# Side-chain replacements in an antibody against a Halorubrum HTH protein

An arginine projects from a strand of the target, offering an antibody both a long flank to pack against and a charged tip that donates hydrogen bonds. Nearby helices and loops complete the site. The target is an HTH iclR-type domain-containing protein from Halorubrum, or possibly one domain of it.

Target sequence: MIPIVNTFDLSVLRCLSAIGGGNVTKVTQKLDRSRTYVRARLVTLAETGYVRAIGVEPRYHTFELTSAGRSVARRAETCPDA

Starting antibody Fv: VH: QVQLQESGPGLVKPSETLSLTCTVSGFSVSYYQLHWVRQAPGKGLEWLGVIFYLYDSFYNTPFTSRLTISVDTSKNQFSLKLSSVTAADTAVYYCARLEYQYFSHWGQGTLVTVSS VL: EIVLTQSPDFQSVTPKEKVTITCRASQSVGNFLHWYQQKPDQSPKLLIKHVSTLQSGIPSRFSGSGSGTDFTLTINSLEAEDAATYYCQQNYGLEPTFGQGTKLEIK

Backbone model:
């Protein structure tokens, strides 16, 4: 059985932990995937309760870890170039 | 269609272990955070704990020594064990799926009575 | 722990009247405040998410407002089927918490 939080999602969570939150652009700059893909993972992580989206306008959301997201992130590798 | 259903014995003797199972359909137990919430008769909702990615669990502080939440992905189920029960543990027990930061789907609940 | 305090604990109301229930958080929860309805012998039912967004299928007589620490659930023109216990819930802190509940009865 494969967990919904994949290996790349761990990198997203580690990045948010290291930078203290950020928008899609800031997170994408630290990772090795397209902006469109990073946004899709952030939305899925938000739907499943590992991050929360902050702000009224979706395209300007910043994302931060929830308690669950912080727990998962502490097990993961460090965010590159944080 | 998303569904959750609690099952287990309705009567448990004091000092024994309360054991419940939540069977889910319409989603995989590995995809969402799965929570247990209980409600003593005539009382409010009390959050018990959660299990999530790689089976990490987080329990409400009063229950940390007695509560275990686990998952069986092959059966699409997650479970609750509460040890050393007393009459104070008599309650309706609900399983619930977190969506974003709210509980969008709940089981129907199962009453567990702790009595000799 | 973020404590949610609802007011009133109990209210007996006449049909078609406006009902207001408040929820106060011990610290800011942003807009991560949600409302549930629970009828006797039923599981809780999500009414309002993120302060003011009605869940699909919820009648428009229900509305929510507020921000930060002070939140309100409003029922315009109460109907008999609205007799229930109402809970607020947050999940911004370390763990989700619920208000103690507000029971509405019909006179």
């Amino acid at each position: 059985m494969i967990p919904i939080v994949n290996t790349f999602d761990l990198s997203v969570l580690r990045c948010l932990s290291a930078i203290g939150g950020g928008n899609v652009t800031k997170v994408t700059q630290k990772l090795d995937r397209s902006r469109t893909y990073v946004r899709a993972r952030l939305v899925t992580l938000a739907e499943t309760g590992y991050v929360r989206a902050i702000g009224v306008e979706p395209r300007y959301h910043t994302f931060e870890l929830t308690s669950a997201g912080r727990s998962v992130a502490r097990r993961a590798e460090t965010c590159p170039d944080a | 269609q998303v569904q959750l259903q609690e099952s287990g014995p309705g009567l448990v003797k004091p000092s024994e272990t309360l054991s419940l199972t939540c069977t889910v359909s319409g989603f995989s137990v590995s995809y969402y955070q799965l929570h247990w919430v209980r409600q003593a008769p005539g009382k409010g909702l009390e959050w018990l704990g959660v299990i999530f990615y790689l089976y990490d669990s987080f329990y409400n502080t009063p229950f940390t020594s007695r509560l275990t939440i686990s998952v069986d992905t092959s059966k699409n189920q997650f479970s609750l064990k509460l040890s050393s029960v007393t009459a104070a543990d008599t309650a309706v027990y609900y399983c619930a799926r977190l969506e974003y930061q709210y509980f969008s789907h709940w089981g129907q609940g199962t009453l567990v009575t702790v009595s000799s | 722990e973020i404590v949610l305090t609802q007011s009133p604990d109990f209210q007996s109301v006449t049909p078609k009247e406006k009902v207001t229930i408040t929820c106060r958080a011990s610290q800011s929860v942003g807009n991560f405040l949600h409302w549930y309805q629970q009828k006797p012998d039923q599981s809780p039912k999500l009414l309002i998410k993120h302060v003011s967004t009605l869940q699909s299928g919820i009648p428009s007589r229900f509305s929510g407002s507020g921000s930060g620490t002070d939140f309100t659930l409003t029922i315009n023109s109460l109907e008999a089927e609205d007799a229930a216990t109402y809970y607020c819930q947050q999940n911004y802190g370390l763990e989700p918490t619920f208000g103690q509940g507000t029971k509405l009865e019909i006179k």

HC and LC denote the binder's heavy and light chains, and numbering runs sequentially along each chain. No experiments stand behind these structures or binding outcomes; all are predictions.

At the start, the HC loops cover target A46 to Y50, the N-terminal segment and the helix bearing target S71. The LC loops meet target S67, I54 and the arginine, R52. Each trial modifies the baseline, meaning the best design so far.

## Trial 1: HC Q101T

HC Q101, in CDR-H3, lightly brushes target G49, V51, R52 and T66. Should Q101T be adopted, the target is predicted to be held far more weakly, so the baseline stands. No reliable bound arrangement emerges. The faint original contacts do not explain this, although threonine's branching near the backbone may distort the loop.

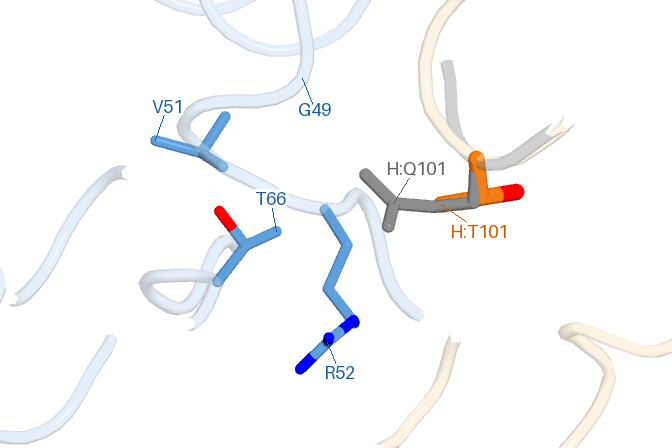
HC Q101T is overlaid on the baseline pose near target G49, V51, R52 and T66, with the old side chain gray, the new orange and target residues blue. The close-ups each come from a single predicted structure, whose polar contacts are dashed; a bond that most other predictions lack is treated as absent in the text.

## Trial 2: LC L94D

Consider LC L94D in CDR-L3, where leucine makes a backbone hydrogen bond to target S67. Relative to the baseline, predicted affinity is raised, and the replacement is carried forward. Aspartate keeps that bond and adds a salt bridge with target R70. The gain probably comes from pairing a positive charge that leucine cannot satisfy.

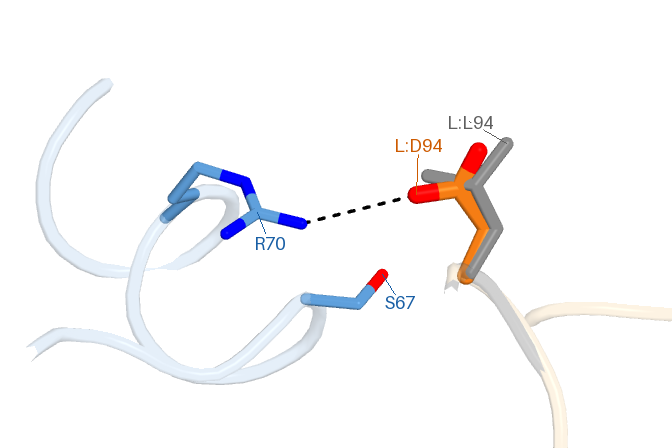
LC L94D is shown with target S67 and R70.

## Trial 3: HC F52Q, HC Y100F and LC N91Q

HC F52, in CDR-H2, rests against target Y50, A68, S71 and V72. HC Y100, in CDR-H3, covers target A46 and E47, sharing a backbone-to-backbone hydrogen bond with the latter. LC N91, in CDR-L3, grazes target R52.

When all three replacements are applied, modelled binding should weaken greatly, and none is kept. The variant cannot be placed reliably on the target. Polar glutamine may suit the largely nonpolar surroundings of HC 52 poorly, but this trial cannot separate the causes.

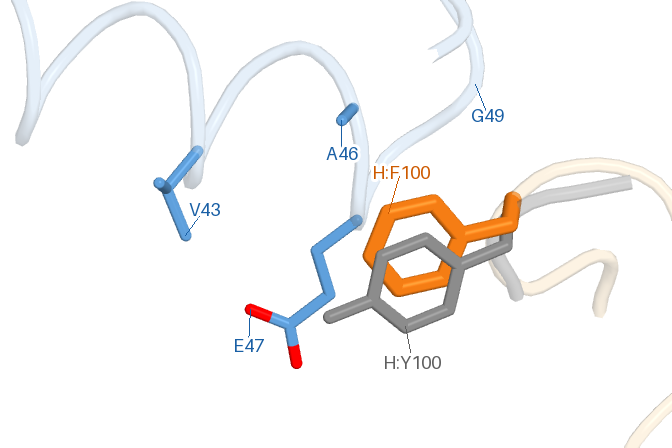
HC Y100F is overlaid on the baseline pose beside target V43, A46, E47 and G49.

## Trial 4: HC Y32E, LC F32Y and LC D94S

HC Y32, in CDR-H1, hydrogen-bonds to target E47 and leans on T48. LC F32, in CDR-L1, lies against target R52 and I54, while LC D94 engages target S67 and R70.

The complex bearing these replacements is predicted to be much looser than the baseline, which stays. Its geometry is uncertain. A glutamate near target E47 could be repelled, though no replacement is isolated. Losing the salt bridge seems insufficient alone, since the starting design also lacks it.

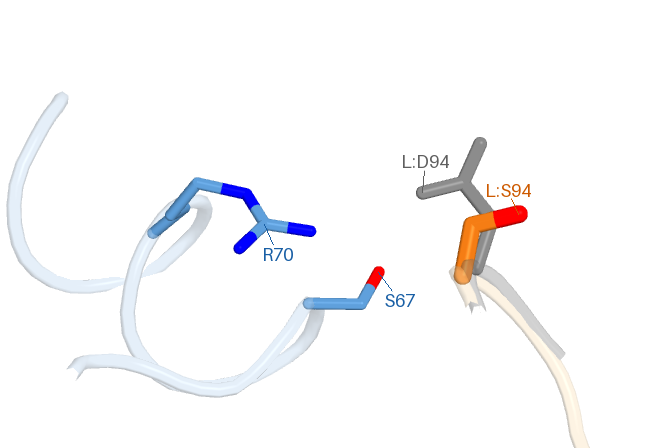
LC D94S is overlaid on the baseline pose beside target S67 and R70.

## Trial 5: HC Q33R

HC Q33, in CDR-H1, hydrogen-bonds to the backbone of target T48 and G49 and sits against that glycine. Should Q33R be adopted, the expected hold on the target is far weaker, so glutamine stays. No dependable pose results. Glycine lets a partner approach the backbone closely, and arginine may be too long for this space.

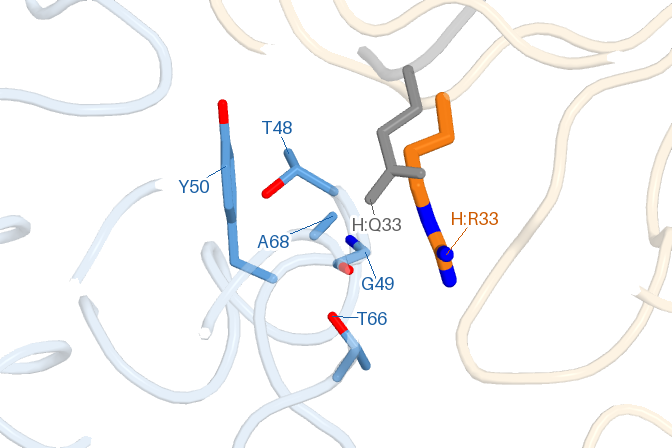
HC Q33R is shown with target T48, G49, Y50, T66 and A68.

## Trial 6: HC E99Q

Consider HC E99Q in CDR-H3, where glutamate lies near the similarly charged target E47. Computed affinity is neither appreciably raised nor lowered, and the baseline is retained. Glutamine only skims target E47. The original repulsion may be mild, so that removing it without adding a bond achieves little.

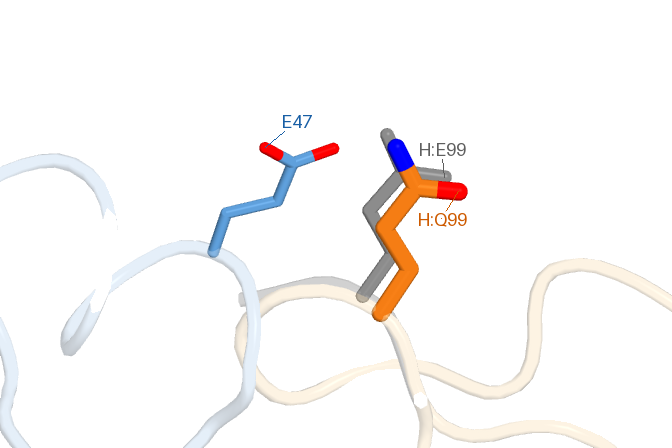
HC E99Q is shown beside target E47.

## Trial 7: HC Y100H

HC Y100 lies over target A46 and E47 and bonds to the latter's backbone. When Y100H is applied, predicted binding weakens sharply, and tyrosine is kept. The new contacts cannot be assigned with confidence. Histidine's smaller, more polar ring may cover this helical surface inadequately.

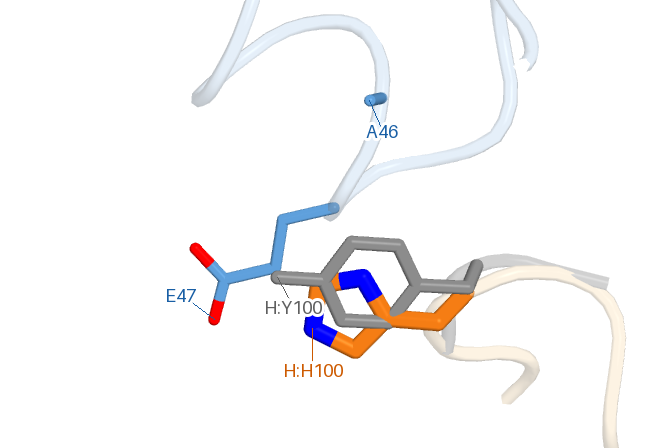
HC Y100H is overlaid on the baseline pose near target A46 and E47.

## Trial 8: HC F52I

HC F52 contacts target Y50, A68, S71 and V72. The complex bearing F52I is predicted to be about as tight as the baseline, which remains in place.

Isoleucine retains only target A68. HC Y53 also loses target V5 and L10, and HC Q33 loses its packing against target G49. However, HC Y55 now meets target V72 and R75, and HC D56 settles against target S71. These gains plausibly offset the losses.

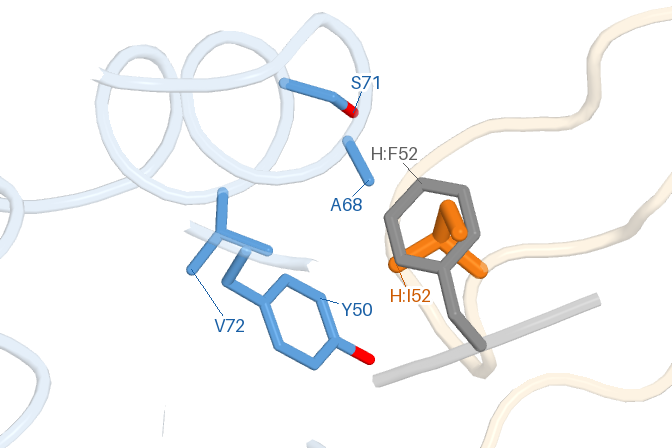
HC F52I is shown among target Y50, A68, S71 and V72.

## Trial 9: LC G30R

LC G30, in CDR-L1, has no persistent contact with the target. Should G30R be adopted, the target is expected to be held more tightly, and this variant becomes the baseline. Arginine lies against target I54. Its long side chain probably helps by supplying packing surface where glycine offers none.

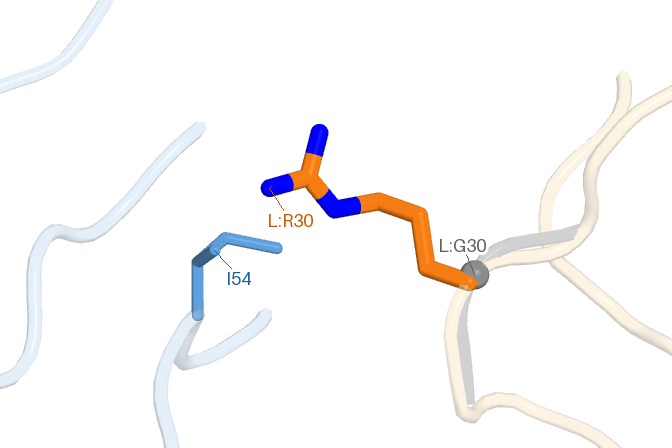
LC G30R is shown beside target I54.

## Trial 10: HC Q33I

Consider HC Q33I, which replaces the amide bonded to the backbone of target T48 and G49. Predicted affinity is greatly lowered, and the replacement is discarded. No convincing bound structure is obtained. Isoleucine's side chain cannot form hydrogen bonds, so it may leave that backbone without a partner.

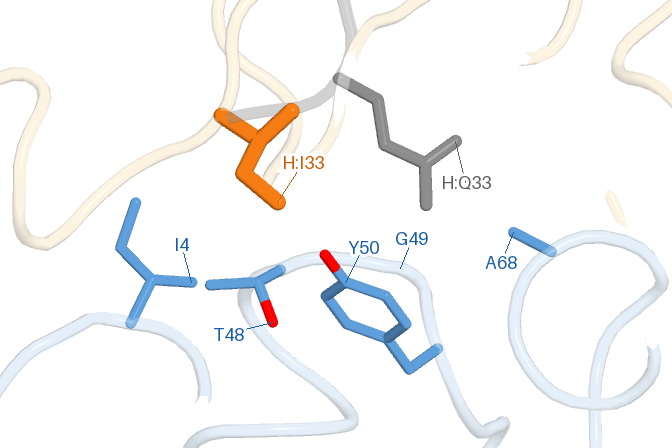
HC Q33I is shown with target I4, T48, G49, Y50 and A68.

## Trial 11: LC N91W

In the current baseline, LC N91 makes a backbone hydrogen bond to target R52. When N91W is applied, modelled binding should weaken, so asparagine stays.

Tryptophan hydrogen-bonds to target S67 instead. Meanwhile HC Q33, F52 and F58 lose packing against target G49, V72 and S67, respectively. The bulky ring appears to disturb more of the interface than its new bond repays.

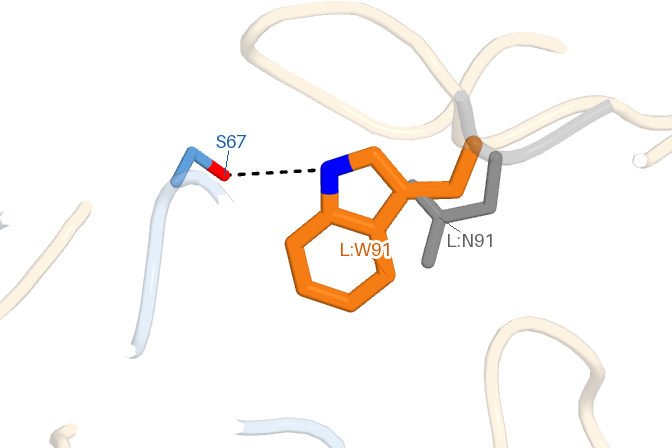
LC N91W is shown beside target S67.

## Trial 12: HC Y100F

Y100F removes only the hydroxyl from HC Y100, which covers target A46 and E47. The resulting complex is predicted to be about as tight as the baseline, and tyrosine is retained.

Phenylalanine preserves the packing and backbone bond, while LC D94 gains a hydrogen bond to target S67. The six-membered ring thus seems to matter more than the hydroxyl. This also suggests that the loss in trial 3 involves the other replacements.

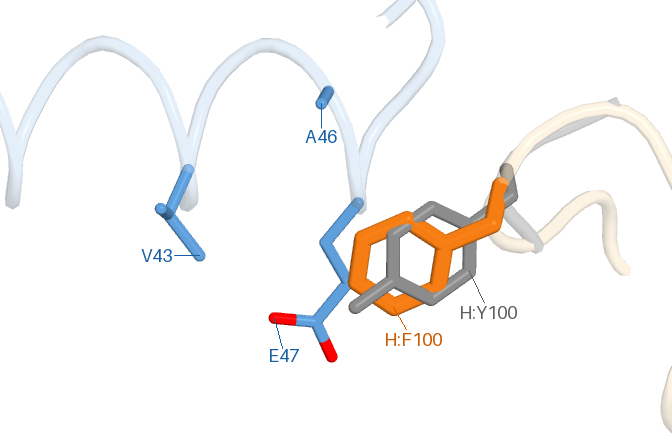
HC Y100F is shown with target V43, A46 and E47.

## Trial 13: HC Y31M, HC F52W and HC Y53L

HC Y31, in CDR-H1, touches target M1 and I4, and HC F52 meets target Y50, A68, S71 and V72. Its neighbour HC Y53 contacts target V5, L10, Y50 and V72, with a backbone hydrogen bond to Y50. Should these replacements be adopted, the predicted hold is weaker, so the baseline stands.

Methionine loses target M1, tryptophan loses target V72, and leucine loses target L10 and V72. HC F58 also leaves target S67. Thinner packing overall may be responsible, but no single replacement can be blamed.

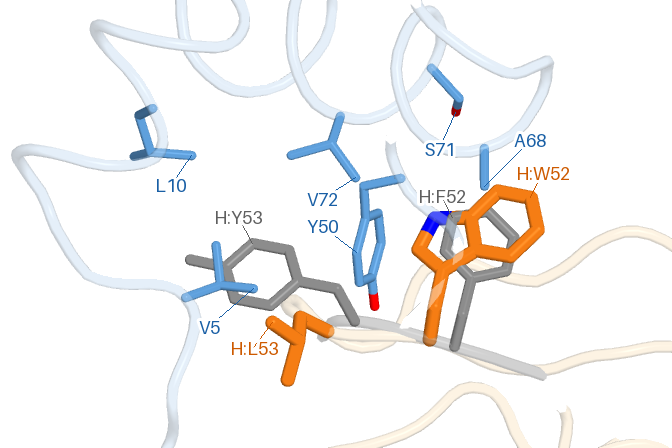
HC Y53L and F52W are shown with target V5, L10, Y50, A68, S71 and V72.

## Trial 14: HC Q33N

Consider HC Q33N, which shortens the side chain reaching target T48 and G49 by one methylene. Computed affinity is lowered substantially, and glutamine again stays. The variant has no well-defined pose. An amide alone is apparently insufficient: together with arginine and isoleucine, asparagine suggests that both reach and hydrogen-bonding chemistry matter here.

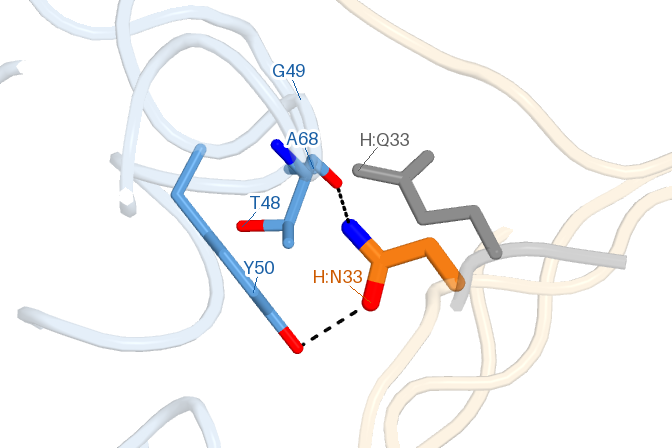
HC Q33N is shown with target T48, G49, Y50 and A68.

## Trial 15: HC Y53K, HC F58L and LC Y92N

In CDR-H2, HC Y53 contacts target V5, L10, Y50 and V72, and HC F58 rests on target S67 and S71. LC Y92, in CDR-L3, lies against target R52 and makes a backbone hydrogen bond to it. When these replacements are applied, predicted binding strengthens, and all three enter the baseline.

Lysine keeps target V5 and Y50, including the backbone bond. Leucine only grazes target S67, and asparagine retains just the bond to target R52. HC Y31, Y32 and Q101 gain packing against target T48, E47 and R52, respectively. Packing is lost between HC Q33 and target G49, and between HC F52 and target Y50 and V72. The binder may seat itself more favorably, but credit belongs to the combination.

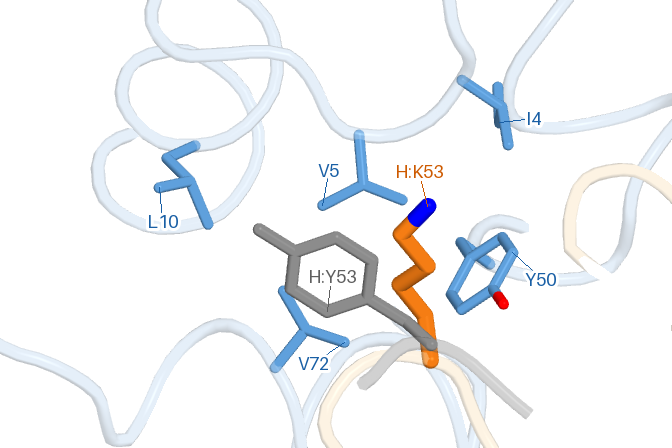
HC Y53K is shown with target I4, V5, L10, Y50 and V72.

## Trial 16: LC N92W

LC N92 holds target R52 through a backbone hydrogen bond. The complex bearing N92W is expected to be far looser than the baseline, so asparagine remains. No trustworthy placement is found. Since tyrosine is accommodated here, the difficulty may be tryptophan's larger, fused ring.

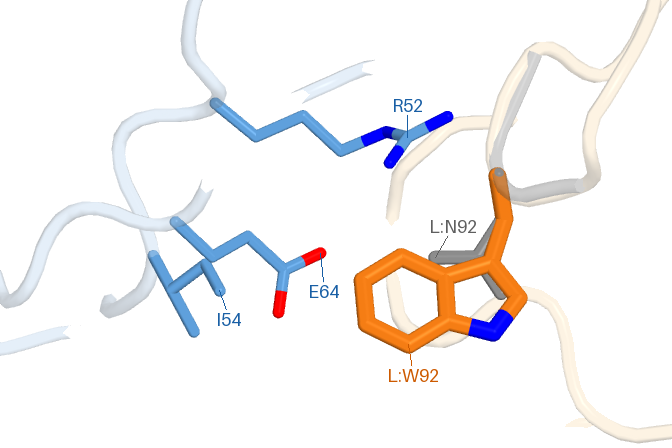
LC N92W is overlaid on the baseline pose near target R52, I54 and E64.

## The design with HC Y53K and F58L and LC G30R, Y92N and L94D

The best design comes from trial 15. It is predicted to bind far better than the start, with a confidently modelled interface.

Final sequence: VH: QVQLQESGPGLVKPSETLSLTCTVSGFSVSYYQLHWVRQAPGKGLEWLGVIFKLYDSLYNTPFTSRLTISVDTSKNQFSLKLSSVTAADTAVYYCARLEYQYFSHWGQGTLVTVSS VL: EIVLTQSPDFQSVTPKEKVTITCRASQSVRNFLHWYQQKPDQSPKLLIKHVSTLQSGIPSRFSGSGSGTDFTLTINSLEAEDAATYYCQQNNGDEPTFGQGTKLEIK

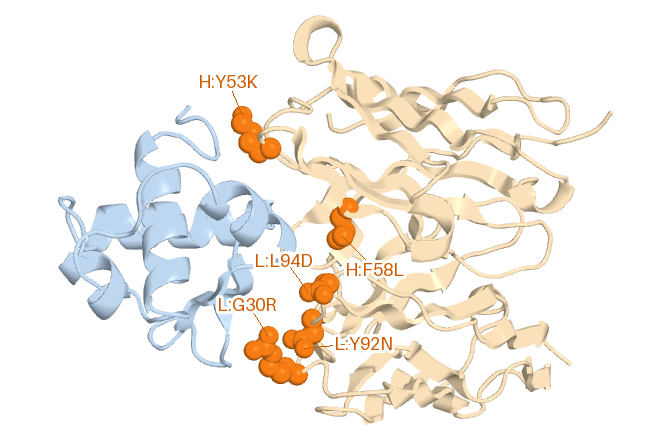
The whole final complex shows the target in pale blue, the binder in pale orange and side chains differing from the start as orange spheres.

## What this target wants from a binder

Along target A46 to Y50, the predictions favor glutamine at HC 33 to reach the backbone, tyrosine or phenylalanine at HC 100 for packing, and glutamine over threonine at HC 101. Tyrosines at HC 31 and 32 add supporting contacts. CDR-H2 appears more adaptable, accepting isoleucine at HC 52 and, alongside LC Y92N, lysine at HC 53 with leucine at HC 58.

Target R52 is held by LC F32 and backbone bonds from LC 91 to 93. On either side, the predictions favor charged residues: aspartate at LC 94 opposite target R70, and arginine at LC 30. In the final model, that arginine lies against target I54 and forms a salt bridge with target E64, despite the nearby positive charge of R52.

The predictions disfavor tryptophan at LC 91 or 92, histidine at HC 100, and the longer, shorter or nonpolar side chains tried at HC 33.